# Reshaping a minibinder against cilia- and flagella-associated protein 141

The binder covers a long helical face of cilia- and flagella-associated protein 141. Leucines, an alanine and a valine form a nonpolar strip that leads into a cluster of aromatic side chains, with charged and polar residues along the edges. The 88-residue minibinder lays two helices along this surface.

Target sequence: MSAEKMTKLEENLQRAVALKKTVDRWRNFHIHCMWQTTLDQRRNLFAALRMKDTKEQELALSNKQLLVVRQAALHELFEKEYQQYQQELNQMGKAFYEERL

Starting binder sequence: MSRAERIKRVTRRLLREYIKVFKENIRNFRRLIRIYRRNIREARAAGGGPEDQKKIAKNKSMIKIVKKPLKNSFETLAESKRLLRDVG

Structure prediction before any mutation:
Amino acid sequence: MSAEKMTKLEENLQRAVALKKTVDRWRNFHIHCMWQTTLDQRRNLFAALRMKDTKEQELALSNKQLLVVRQAALHELFEKEYQQYQQELNQMGKAFYEERL
Amino acid sequence: MSRAERIKRVTRRLLREYIKVFKENIRNFRRLIRIYRRNIREARAAGGGPEDQKKIAKNKSMIKIVKKPLKNSFETLAESKRLLRDVG
């Protein structure tokens, strides 16, 4: 095995190991998107199942208001983190393509 | 086993695992886009009032956000396959 061929093998291993960061980041991002989608579906379901009973209506309204506030706060937080995360991934993607060139 | 063979074996194992993960990511992001598109259709069918317009805008934003990791997953999948061929 030539030194040049061994160096290439080691470079390929290092590139493969570097891909792990992308794997971990996309796993986290997918979880975030599924969580946001689930919260939206639950909000829509609550709206469709509203009851006429005054006590149940008051509890449903209070819970809905709390969910809207929490969802808005969580969405804003995750949106901000996603933008930072996406910028890092785009830079990593550019570096990955430039390394191949 | 030689050092070269150990490096090849580890590299192939990692790349095969990553190829599987990125294929799953592509499927999952496509599924999310389908859900967001369905939500838009339902909001339009509900009459398109102010609350329905908010839903439409939110789901359109989510589609835009998800399209970038979908594209990156396709690009990274192709790179992983190329590296796997290079290893032998």

Nothing here is assayed: every structure and every effect on binding is a model's prediction. Each mutant is built on the running best, initially the starting design, and compared with it.

## 1. Positions 58, 68 and 69

The verdict on K to T at position 58, K to E at 68 and P to V at 69 is essentially unchanged predicted binding. On the binder's second helix, K58 originally forms a salt bridge with target D40, K68 grazes target Y82, and P69 rests against target W26 and F29. The mutant cannot be placed reliably, so its contacts are unknown. The starting design stays.

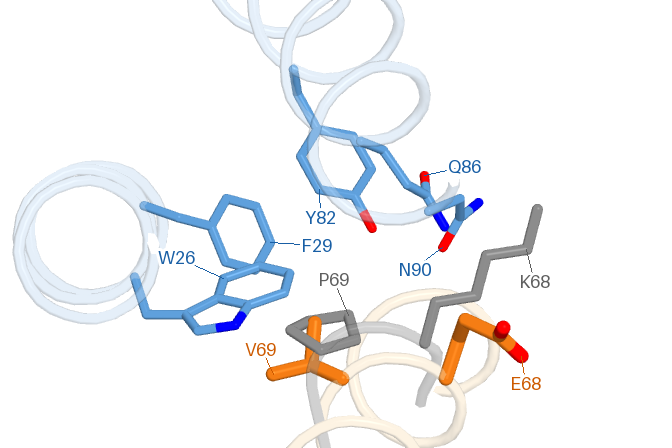
P to V at 69 and K to E at 68, overlaid on the earlier pose near target W26, F29 and Y82, with old side chains gray, new ones orange and target residues blue. Throughout, dashed lines are the polar contacts of just the one model drawn; a bond that most other predictions lack is treated as absent in the text.

## 2. Position 73

Per the model, binding after S to A at position 73 moves neither up nor down appreciably. The serine only brushes target W26, so its hydroxyl may contribute little, although the mutant's pose is too uncertain to confirm this. The substitution is not kept.

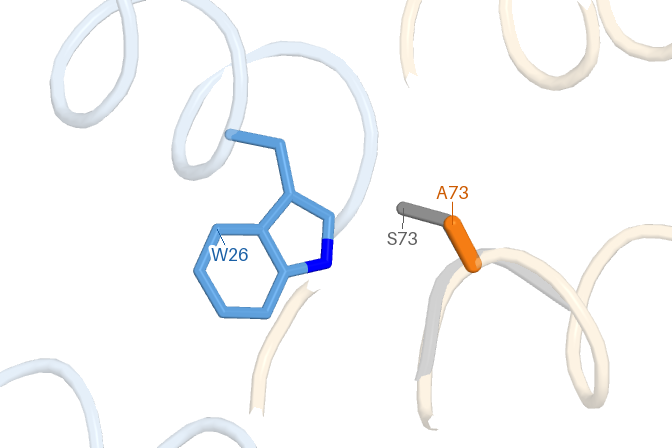
S to A at 73, overlaid on the earlier pose beside target W26.

## 3. Positions 3, 79 and 83

This mutant combines R to L at position 3, E to L at 79 and L to V at 83, and is predicted to destabilize binding. In the running best, binder R3 pairs with target E10, while binder E79 pairs with target R15 and L83 packs against that same arginine. Leucines cannot form either salt bridge, which may explain the decline, but the new pose is uncertain and no substitution is isolated. All are dropped.

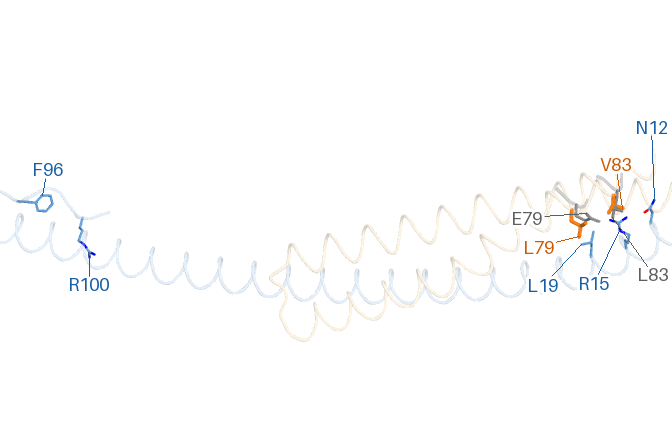
L to V at 83 and E to L at 79, with target N12, R15 and L19.

## 4. Position 38

If R to Y at position 38 goes ahead, the running best is expected to be roughly matched. The arginine, on the first helix, hardly reaches target Q41, and the tyrosine finds no lasting partner. The position appears peripheral, and the arginine stays.

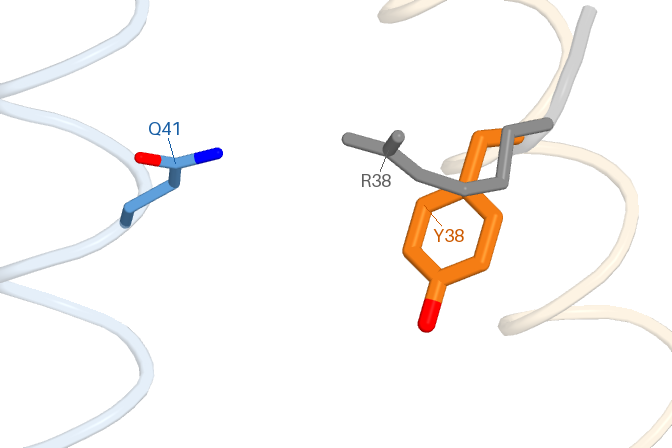
R to Y at 38, with target Q41.

## 5. Positions 29, 36 and 69

Incorporating F to Y at position 29, Y to Q at 36 and P to L at 69 is predicted to reduce affinity. Beforehand, binder F29 lies against target F29 and H30, binder Y36 packs and hydrogen-bonds with target T37, and binder P69 meets target W26 and F29. Added polarity or bulk could disturb the aromatic cluster, but without a dependable pose the cause remains open. The mutant is set aside.

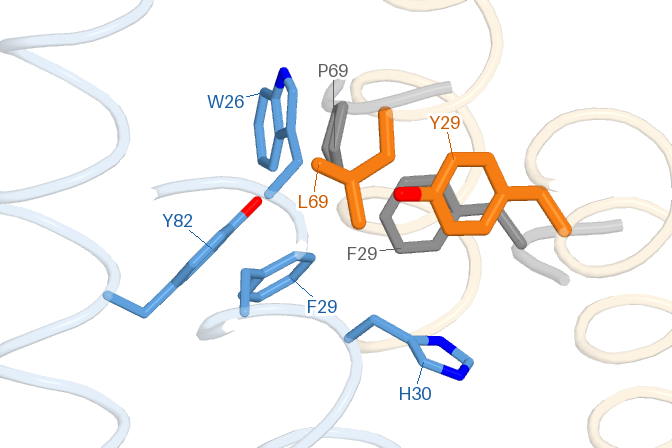
P to L at 69 and F to Y at 29, overlaid on the earlier pose near target W26, F29 and H30.

## 6. Positions 10, 65 and 73

For V to I at position 10, I to R at 65 and S to A at 73, the computed verdict is much the same binding. Position 10 still skims target L13, and binder R65 packs against target F29 as the isoleucine does, plausibly through its long hydrocarbon stem. Binder A73 has no stable contact, and binder Y36 stops packing against target T37. Nothing is carried forward.

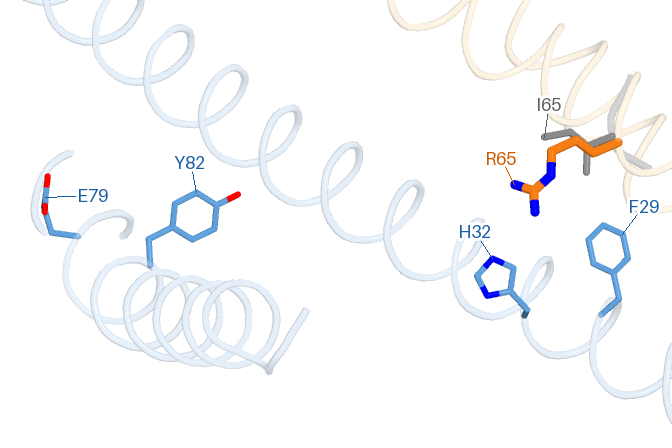
I to R at 65, with target F29, H32, E79 and Y82.

## 7. Positions 4, 58 and 66

After A to W at position 4, K to R at 58 and V to Y at 66, modelled binding moves downward. Originally, binder A4 lightly touches target M1, M6 and L9, binder K58 pairs with target D40, and binder V66 grazes target C33. Large rings may crowd the places held by alanine and valine, though the mutant has no reliable pose to show it. The running best stands.

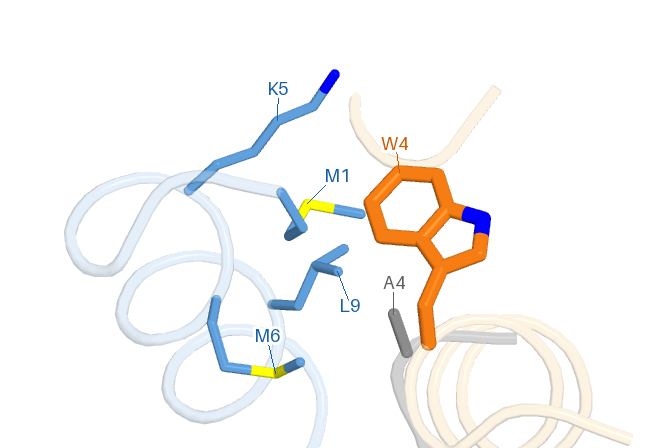
A to W at 4, overlaid on the earlier pose near target M1, M6 and L9.

## 8. Positions 14, 25 and 76

The combination of L to K at position 14, N to S at 25 and T to D at 76 is predicted to be neutral for binding. Position 14 shifts from target A16 to L13 and V17, while position 25 still brushes target W26. Binder D76 turns glancing contacts into hydrogen bonds with target T22 and W26, and binder F22 and L32 gain packing. However, binder N72 loses its hydrogen bond to W26, so gains and losses may cancel. The mutant is not adopted.

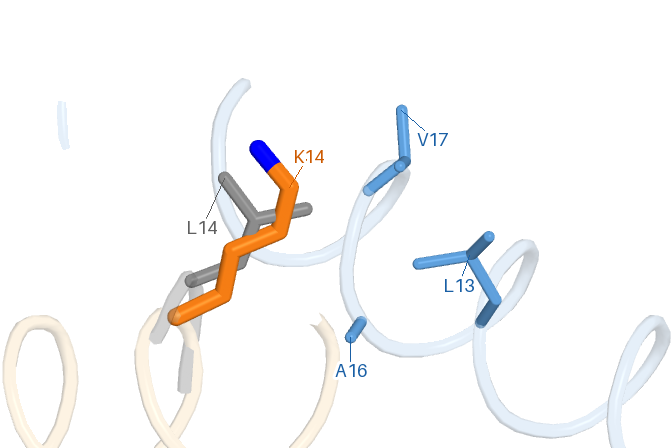
L to K at 14, with target L13, A16 and V17.

## 9. Position 18

With Y to N at position 18, the running best is predicted to be outperformed by a wide margin. The tyrosine spreads across target A16, L19, K20 and V23. The smaller asparagine keeps the K20 contact and hydrogen-bonds to the backbone of A16. Two turns along, binder N25 gains a hydrogen bond to the backbone of target V23 and packs against target W26 and R27.

Removing the ring probably lets the helices settle together more closely: a side chain can touch many residues and still be too large. This mutant becomes the running best.

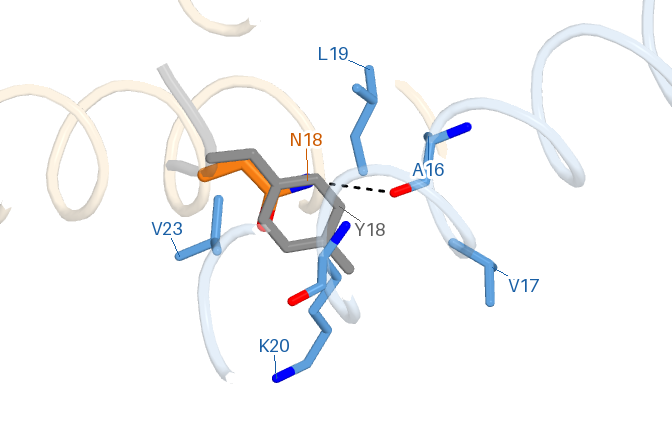
Y to N at 18, with target A16, L19, K20 and V23.

## 10. Positions 25, 39 and 69

Incorporating N to L at position 25, N to Q at 39 and P to R at 69 leaves predicted affinity about level. Binder L25 still packs against target W26 and R27 but cannot make the asparagine's hydrogen bond. Binder Q39 remains marginal, and R69 keeps contact with target W26 and F29. Elsewhere, gains including a hydrogen bond from binder K55 to target N44 may offset lost polar links to target T37 and D40. The running best is unchanged.

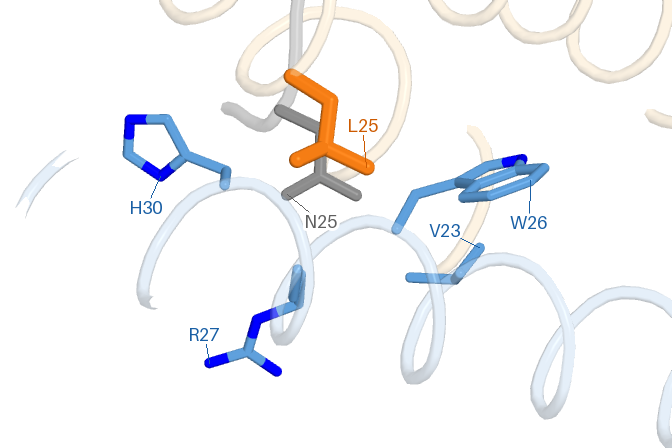
N to L at 25, with target V23, W26 and R27.

## 11. Position 39

The predicted verdict on N to Q at position 39 alone is similar binding. The longer amide turns a faint touch on target Q41 into a hydrogen bond, but binder Y36 loses both its hydrogen bond and its packing with target T37. This looks like an even trade, and the asparagine stays.

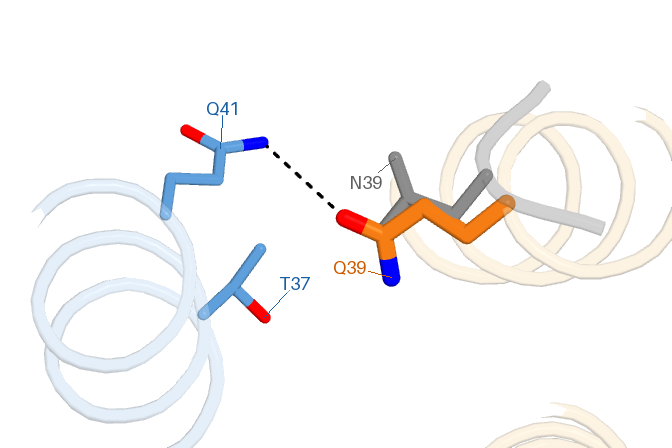
N to Q at 39, with target T37 and Q41.

## 12. Positions 21, 58 and 76

Per the model, binding after V to A at position 21, K to Y at 58 and T to S at 76 moves upward. Binder A21 retains contact with target V23. Binder Y58 gives up the salt bridge and merely grazes target Q36 and D40, while binder S76 loosens the contact with target L19.

Binder N18 gains packing against L19, but N25 loses its packing and Y36 its hydrogen bond. Smaller side chains might ease the fit, yet the contacts do not clearly explain the gain. All three substitutions enter the running best.

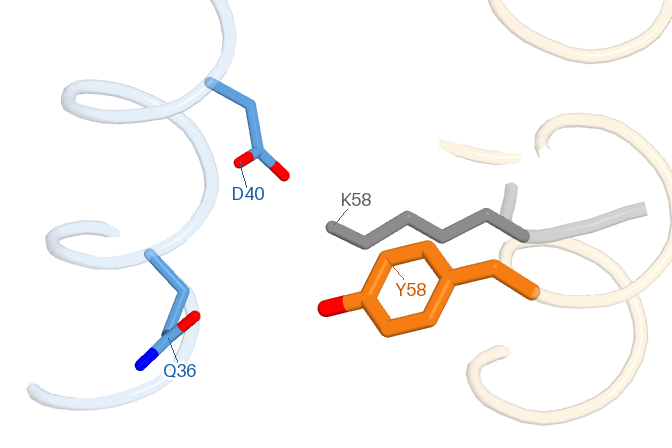
K to Y at 58, with target Q36 and D40.

## 13. Position 69

The substitution P to W at position 69 is predicted to be strongly destabilizing for binding. Tryptophan still meets target W26 and F29, but binder F29 and I65 both lose their packing against target F29, and binder E79 no longer packs against target L19. Since mutants containing valine or flexible arginine here hold level, the likely problem is rigid bulk displacing neighbours. Proline stays.

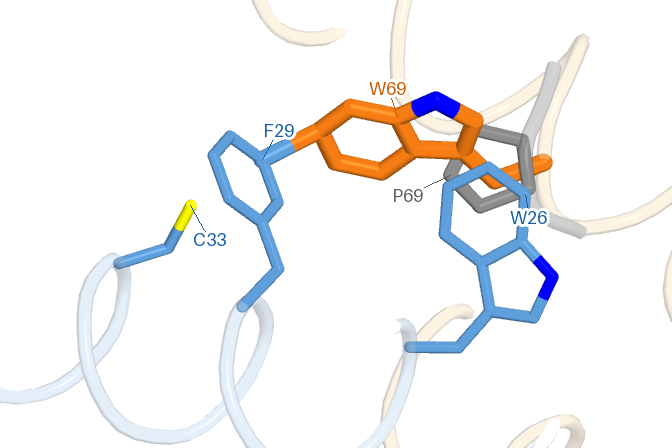
P to W at 69 near target W26, F29 and C33, with the old binder overlaid on the new pose.

## 14. Position 86

If D to E at position 86 goes ahead, the running best is expected to be about equalled. The aspartate has no lasting contact, whereas the longer glutamate forms a salt bridge with target K8. Such a pair may be worth little at the rim, where water competes for both charges. It is not retained.

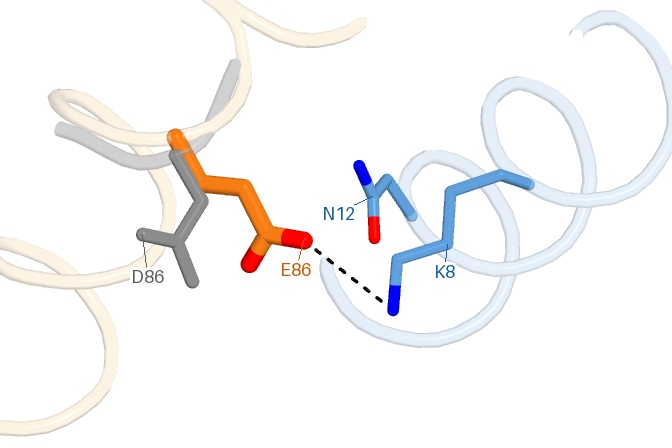
D to E at 86, with target K8 and N12.

## 15. Positions 4, 25 and 80

Incorporating A to G at position 4, N to L at 25 and S to A at 80 is predicted to boost affinity. Binder L25 exchanges the hydrogen bond to the backbone of target V23 for packing against target W26 and R27, and binder E24 gains a salt bridge with R27. Position 4 eases off target M1, while position 80 still skims target L19.

Leucine may help here by restoring packing that the running best lacks, whereas in mutant 10 that packing is already present. Its effect is not isolated, however, and all three substitutions are carried forward.

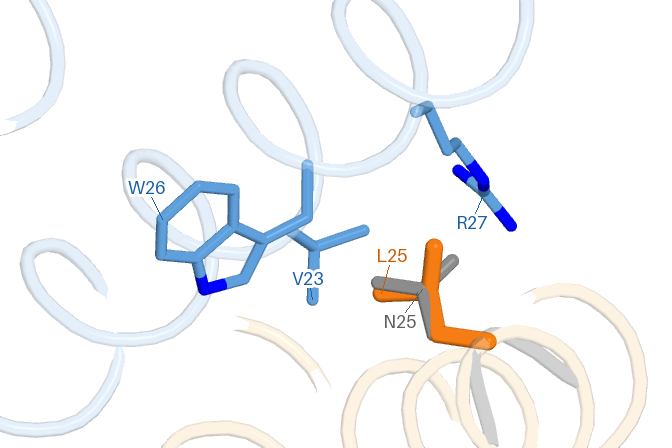
N to L at 25 near target V23, W26 and R27, with the old binder overlaid on the new pose.

## 16. Positions 55, 75 and 79

Together, K to N at position 55, E to W at 75 and E to K at 79 are computed to be roughly neutral for binding. Position 55 loses its hydrogen bond to target N44, position 75 remains unengaged, and position 79 loses its salt bridge with target R15 and its packing against target L19. These contacts appear dispensable in this combination. The mutant is not kept.

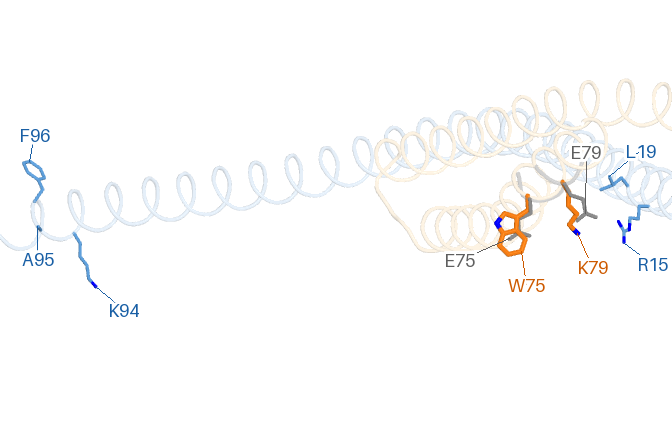
E to K at 79 and E to W at 75, with target R15 and L19.

## The final design and what the target favors

Mutant 15 is the overall best, with far better predicted binding than the start and a confidently modelled interface. It carries A to G at position 4, Y to N at 18, V to A at 21, N to L at 25, K to Y at 58, T to S at 76 and S to A at 80.

Final binder sequence: MSRGERIKRVTRRLLRENIKAFKELIRNFRRLIRIYRRNIREARAAGGGPEDQKKIAYNKSMIKIVKKPLKNSFESLAEAKRLLRDVG

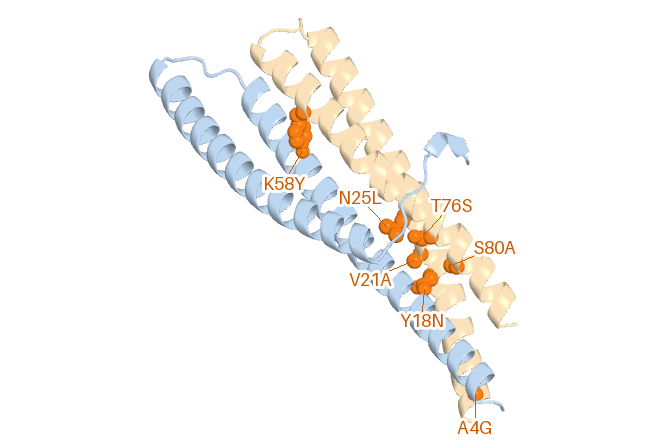
The whole final complex, with the target pale blue, the binder pale orange and side chains that differ from the start as orange spheres.

The predictions favor a closely fitting, mostly nonpolar first helix. Binder I7, T11, L14, L15, A21 and F22 follow the target's strip from L9 to V23. Within this stretch, the clearest preference is at position 18, for a compact asparagine that can hydrogen-bond to the target backbone.

Around target W26, F29 and H30, the favored design supplies nonpolar side chains at binder positions 25, 29, 32, 65, 66 and 69, plus a hydrogen bond from N72. Binder R3, E24 and E79 complement target E10, R27 and R15, respectively, though the last pair appears expendable.

The predictions argue against large rings at binder positions 18 and 69 and, less certainly, against removing the charges at 3 and 79 together. Extra polar contacts at the rim bring little predicted benefit, so the fit along the central strip and aromatic cluster comes first.